The target is a bacterial Mor transcription activator domain-containing protein, or possibly one domain of it: MSDVLVEFIREEIYQEGMRRGLDPKNALDTASVVEARIRQTFGGHEMYIHAMKKGARNQLIFADFSGNNHDQVCLKWGISRRTLQRIVADSYGAR

The starting binder is a nanobody: QVQLVESGGGSVQAGGSLRLSCAASGTIDGSFIMGWFRQAPGKEREGVAALSTSSGSTYYADSVKGRFTVSLDNAKNTVYLQMNSLKPEDTALYYCAALQFIWDPGGPAGVLAYWGQGTQVTVSA

Backbone model:
Amino acid sequence: MSDVLVEFIREEIYQEGMRRGLDPKNALDTASVVEARIRQTFGGHEMYIHAMKKGARNQLIFADFSGNNHDQVCLKWGISRRTLQRIVADSYGAR
Amino acid sequence: QVQLVESGGGSVQAGGSLRLSCAASGTIDGSFIMGWFRQAPGKEREGVAALSTSSGSTYYADSVKGRFTVSLDNAKNTVYLQMNSLKPEDTALYYCAALQFIWDPGGPAGVLAYWGQGTQVTVSA
């Protein structure tokens, strides 16, 4: 994918975040995460790009976790077991 | 979830025109970037054109500027690529793609990408 197309996508995401009332840092961070994902993962018949705030991503990860499906959740979300254990602990407030 | 189905590919002589269509399942609202990509044999997939559904802004690759036009028909949930003055080097498998931005009250929750299966465009000298 050309740098110019990726910059177009990045700028449109940033501007949409600003229109929706995000503070400029969150809008910029979101656009930068999407840009990085697009540069790394372009190709194939179907592609999912996860460009989420850490908290929102972690909530979806926690919703997938059943207590005994660690390997499945880690594979699906591209995270380590340590990261999953931290997400689960943070979601339950056990620190 | 969105499914994308391309149509309108085919064979034409150089200088001819084709219009590609990309029908989306569900409503295309102001949370998408819709685009067209192409891949010729032995080459990397390249972006051809894109359209922001929120701003109406468009992107075109330098190789197609002035010849190709991307547009959206909201009533039909369909994105078009009008291809004029076609050249043999435009021969490729053309893909429709969409980026959907998922927005929660607290900010962006995610970005999903969708791809069509592709439609062949062949331009002979």

Residues are numbered sequentially along each chain, not by an antibody scheme. All structures and binding outcomes here are computed, and none is measured by experiment.

The site is largely helical. The binder's CDR2 lies against the target's Phe8 and hydrogen-bonds to Glu12, Glu16 and Arg19. CDR3 covers a hydrophobic stretch that includes the target's Ile9, Ile13 and Val34, while the framework meets its Met1, Leu5 and Phe42. Each variant is built on the incumbent, the best design so far, and compared with it.

The first variant has leucine in place of Thr58, a CDR2 residue that grazes the target's Phe8. Predicted binding is essentially unaffected, and the mutation is set aside. Leucine also only grazes the ring, so its extra bulk seems to go unused.

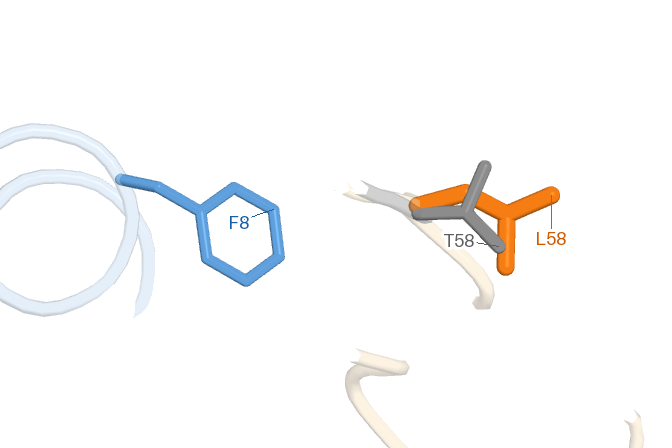
Leucine in place of Thr58 beside the target's Phe8, with the old side chain gray, the new one orange and target residues blue. In every panel, a dashed line is a polar contact in that particular model; the text goes by what most predictions agree on, which may be fewer bonds.

Isoleucine in place of Tyr59 comes with proline in place of Gly110 in CDR3. The tyrosine hydrogen-bonds to the target's Ser2 and rests on Val4, Leu5 and Phe8, while the glycine brushes Met52. Calculations indicate that the pair is about neutral toward complex formation, and it is dropped. The pose is too uncertain to show that the tyrosine is dispensable.

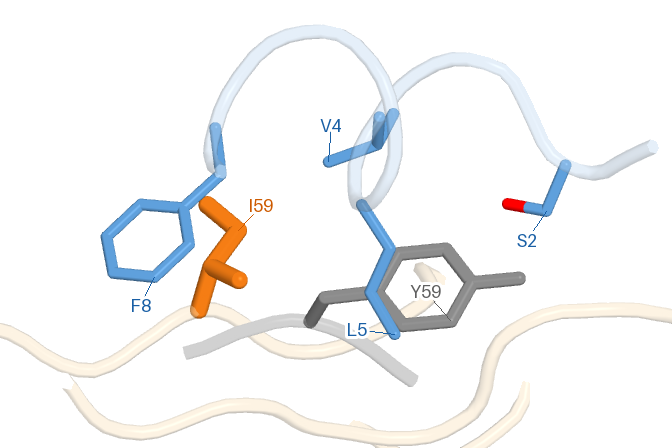
Isoleucine in place of Tyr59, with the target's Ser2, Val4, Leu5 and Phe8.

Aspartate in place of Gly110 is joined by proline in place of Val111, which lies against the target's Val34. Together they make predicted binding little different, and neither is kept. In a shifted pose, aspartate hydrogen-bonds to the target's backbone at Gly55 and Ala56, and proline touches Val34 and Met52. These contacts bring no evident net gain.

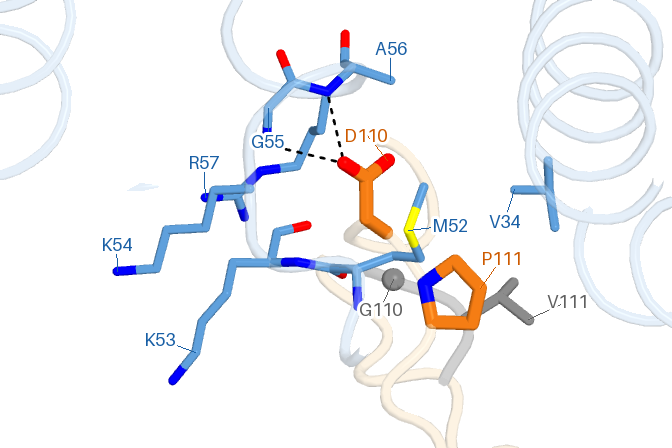
Aspartate in place of Gly110 and proline in place of Val111, with the target's Val34 and Met52 through Arg57.

Valine goes in place of both Leu112 and Ala113, CDR3 residues that skim the target's Ile49 and Met47, respectively. The modelled grip neither tightens nor loosens appreciably, so the starting design remains the incumbent. No reliable pose emerges to explain this.

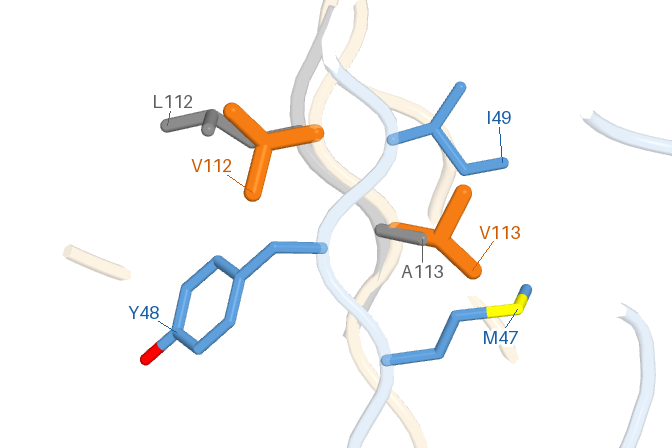
Valine in place of Leu112 and Ala113, overlaid on the earlier pose with the target's Met47, Tyr48 and Ile49.

Here phenylalanine in place of Ser54 is examined. This CDR2 serine hydrogen-bonds to the target's Glu16 and Arg19. Predicted binding is enhanced, and the variant becomes the incumbent. The ring settles on the target's Ile13 and Glu16, and a shift in pose brings the binder's Phe101 onto the target's Val34. Covering nonpolar surface probably outweighs hydrogen bonds that water could equally supply.

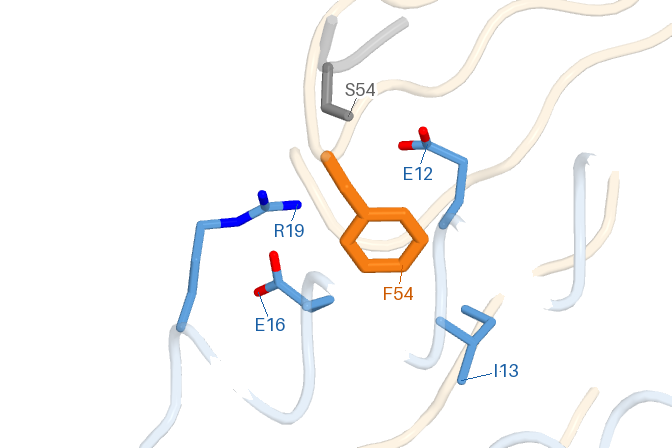
Phenylalanine in place of Ser54, with the target's Glu12, Ile13, Glu16 and Arg19.

Histidine goes in place of both that phenylalanine and Ser52, which nestles against the target's Glu12 and hydrogen-bonds to it. Calculations indicate that the pair disfavors complex formation, and it is discarded. Crowding at 52 or added polarity at 54 could be responsible, but there is no dependable pose to consult.

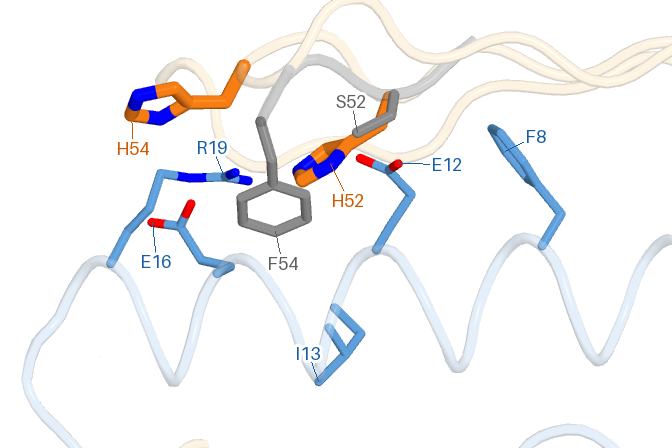
Histidine in place of Ser52 and Phe54, overlaid on the earlier pose with the target's Phe8, Glu12, Ile13, Glu16 and Arg19.

Phenylalanine in place of Ser52, the partner of the target's Glu12, is next tested alone. It makes predicted binding weaker, so serine stays. The pose is again uncertain, but both ring substitutions suggest that this position needs a small hydrogen-bond donor.

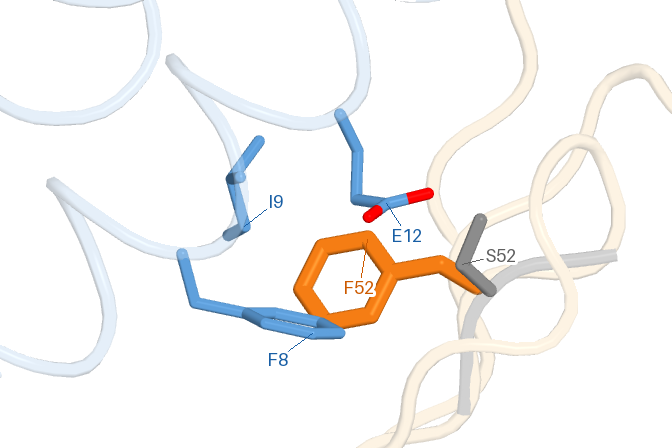
Phenylalanine in place of Ser52, overlaid on the earlier pose with the target's Phe8, Ile9 and Glu12.

Leucine goes in place of Ala113, which only just reaches the target's Ile49. The modelled grip tightens, and this variant takes over as incumbent. Leucine contacts the target's Ile38 and Ile49 and makes a backbone hydrogen bond with Met47. As the pose shifts, the binder's Arg45 bonds to the target's backbone at Ile38 and Thr41. Leucine plausibly fills hydrophobic space beyond the reach of alanine or valine.

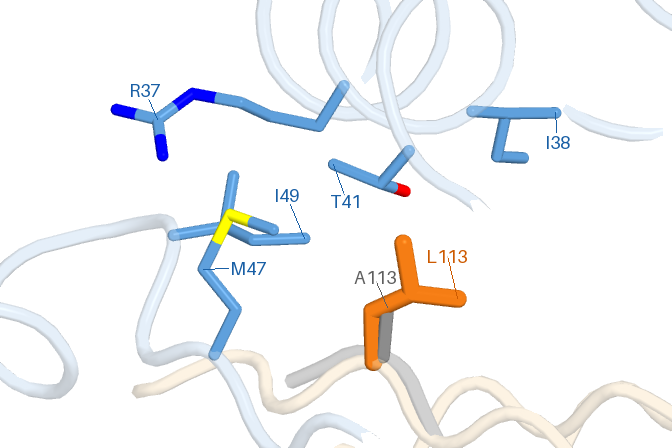
Leucine in place of Ala113, with the target's Arg37, Ile38, Thr41, Met47 and Ile49.

Here tyrosine in place of Phe54 is examined with leucine in place of Asp104 in CDR3. The phenylalanine now rests on the target's Glu12 and Glu16, and the aspartate brushes Lys53 and Ala56. Predicted binding is diminished, and both are dropped. Tyrosine lies on the target's Ile13 and Glu16, and leucine on Ala56 and Leu60. These reasonable-looking contacts do not explain the decline.

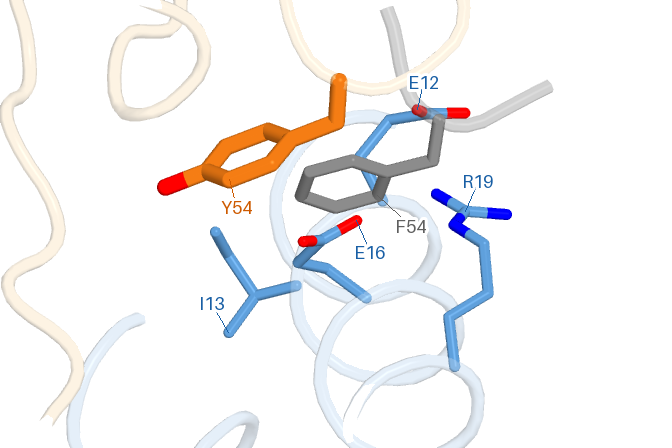
Tyrosine in place of Phe54, with the target's Glu12, Ile13, Glu16 and Arg19.

Tyrosine in place of Ser31 in CDR1 accompanies phenylalanine in place of Leu99 in CDR3. The serine grazes the target's Arg20, while the leucine sits against Ile9 and Val34. Calculations indicate that the pair strongly disfavors complex formation, and the incumbent stands. The variant cannot be placed with confidence, and neither mutation can be singled out.

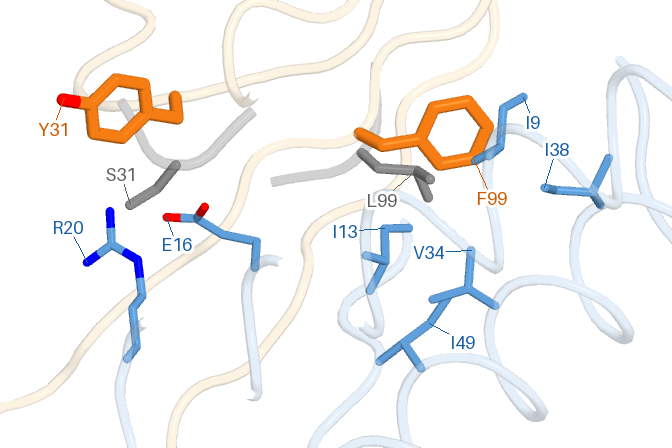
Tyrosine in place of Ser31 and phenylalanine in place of Leu99, with target residues including Ile9, Arg20 and Val34.

Serine in place of Phe101 is paired with isoleucine in place of Ala109, both in CDR3. The ring covers the target's Ile13, while the alanine skims Leu22 and His50 through Met52. The pair makes predicted binding weaker and is not kept. Isoleucine reaches the target's Leu22 and Thr30, but serine holds no steady contact. Losing the ring is a plausible cause, though it is not tested alone.

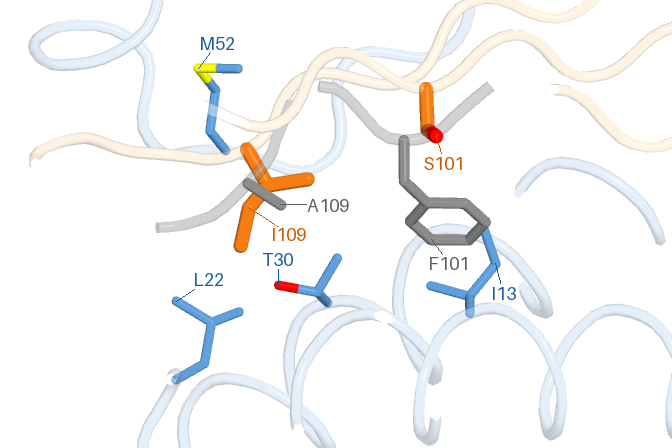
Serine in place of Phe101 and isoleucine in place of Ala109, with the target's Ile13, Leu22, Thr30 and Met52.

Tryptophan goes in place of Leu99, the neighbor of the target's Ile9 and Val34. The modelled grip scarcely changes, and leucine is retained. The indole meets the target's Ile9 and Ile38, but the pose moves and the binder's Arg45 loses its hydrogen bonds. Gains and losses may cancel, and bulk at 99 seems insufficient to explain the earlier result with Tyr31 and Phe99.

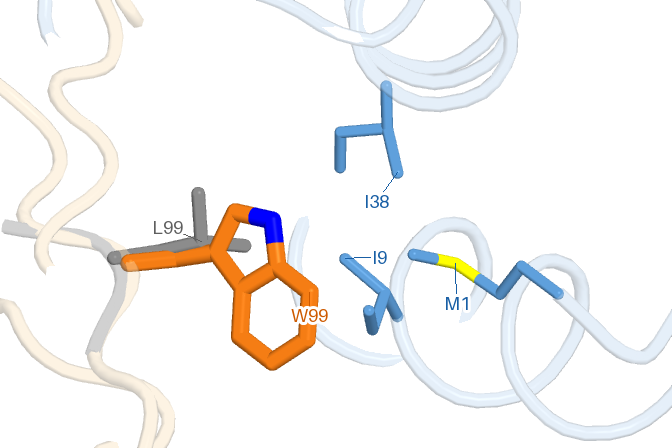
Tryptophan in place of Leu99, with the target's Met1, Ile9 and Ile38.

Here serine in place of Phe54 is examined, removing the ring from the target's Glu12 and Glu16. Predicted binding is diminished, so phenylalanine stays. Serine recovers its hydrogen bonds to the target's Glu16 and Arg19, while those of the binder's Arg45 vanish as the pose shifts. The reversal supports the inference that nonpolar contact is worth more here.

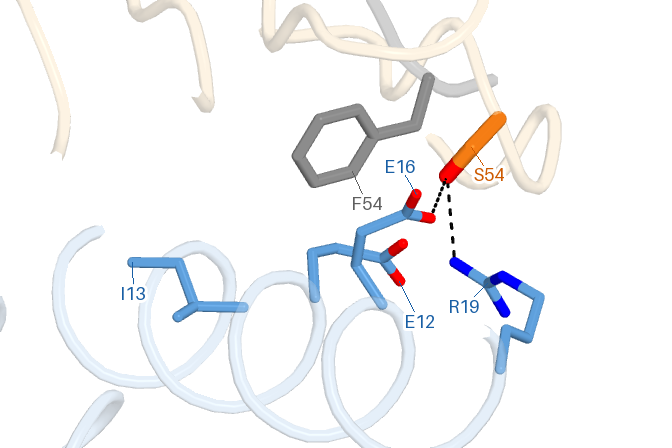
Serine in place of Phe54, with the target's Glu12, Ile13, Glu16 and Arg19.

Phenylalanine in place of Tyr114 removes a hydroxyl from a CDR3 residue that leans on the target's Glu46. Calculations indicate that this disfavors complex formation, and tyrosine is retained. The new ring finds no stable contact, and the binder's Ile102 leaves the target's Met52 and Leu60. The hydroxyl may help position the loop.

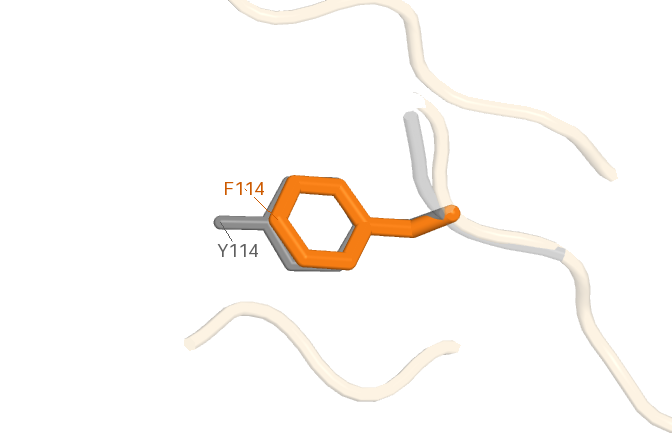
Phenylalanine in place of Tyr114, with no target residue close enough to be drawn.

Valine in place of Pro108 comes with phenylalanine in place of Leu113. In CDR3, the proline touches the target's Lys53, and the leucine meets Ile38, Ile49 and Met47. The pair makes predicted binding stronger, and both are carried forward. In a shifted pose, valine rests on the target's Thr30 and Val34, and the ring spans Arg37, Ile38, Thr41 and Phe42. Better coverage of this helical face probably outweighs the loss of the binder's Arg45 bonds, though the credit cannot be divided.

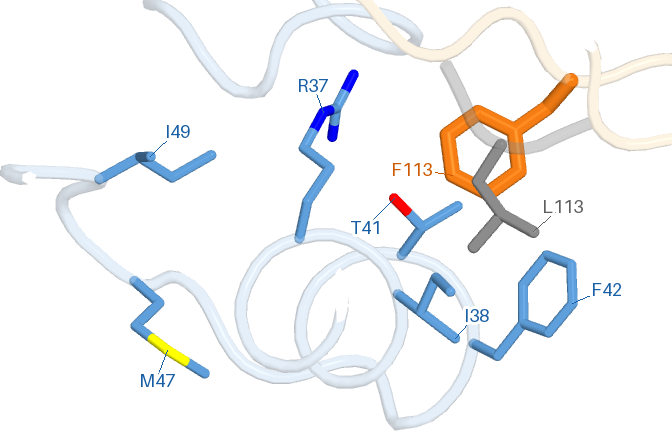
Phenylalanine in place of Leu113, with the target's Arg37, Ile38, Thr41, Phe42, Met47 and Ile49.

Alanine in place of Gly106 in CDR3 is combined with aspartate in place of Gly110. The first glycine brushes the target's Leu22 and Thr30, and the second has no lasting contact. The modelled grip tightens, giving a new incumbent. The pose adjusts, aspartate forms a salt bridge with the target's Arg37, and the binder's Val108 gains a backbone hydrogen bond to the target's Thr30. Alanine only grazes Leu22 but may stiffen the loop. Asp110 brought no gain earlier alongside Pro111, so any benefit probably depends on a loop arrangement that presents it to the arginine.

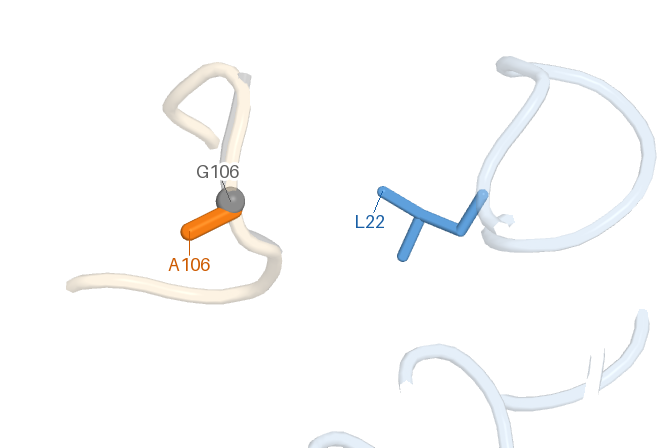
Alanine in place of Gly106, with the target's Leu22.

Here aspartate in place of Tyr59 is examined, replacing the contacts with the target's Ser2, Val4, Leu5 and Phe8. Predicted binding is diminished, and tyrosine stays. Aspartate keeps only Phe8 as the pose shifts. A short, charged side chain probably suits this greasy patch poorly, whereas nonpolar isoleucine seemed tolerable in its uncertain double variant.

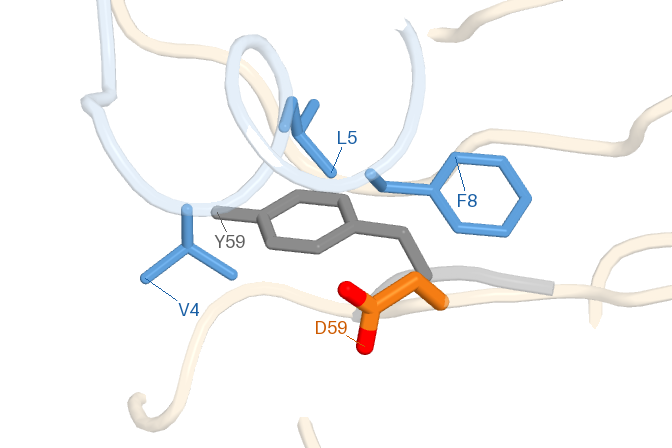
Aspartate in place of Tyr59, with the target's Val4, Leu5 and Phe8.

The best design carries Phe54, Ala106, Val108, Asp110 and Phe113, and is predicted to bind far better than the start, with a confidently modelled interface: QVQLVESGGGSVQAGGSLRLSCAASGTIDGSFIMGWFRQAPGKEREGVAALSTFSGSTYYADSVKGRFTVSLDNAKNTVYLQMNSLKPEDTALYYCAALQFIWDPAGVADVLFYWGQGTQVTVSA

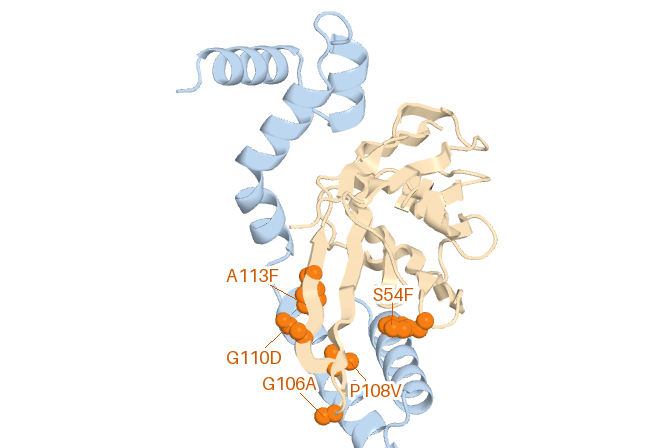
The final complex, with the target pale blue, the binder pale orange and side chains that differ from the start as orange spheres.

Against this target, the predictions favor broad hydrophobic coverage with a few well-placed polar contacts. Single mutations support phenylalanine at binder position 54, over the target's Ile13 and Glu16, and a sizeable nonpolar residue at 113, near its Ile38. They also support keeping a small serine at 52 for the target's Glu12, and tyrosine at 59 and 114. Paired mutations lend less direct support to the binder's Phe113, Val108, Ala106 and Phe101, and to Asp110 when it can reach the target's Arg37. The binder's Leu99 and Trp103 complete the nonpolar surface, although tryptophan at 99 adds nothing. The predictions disfavor rings at 52, a return to serine at 54, aspartate at 59 and, most strongly, the combination of Tyr31 with Phe99.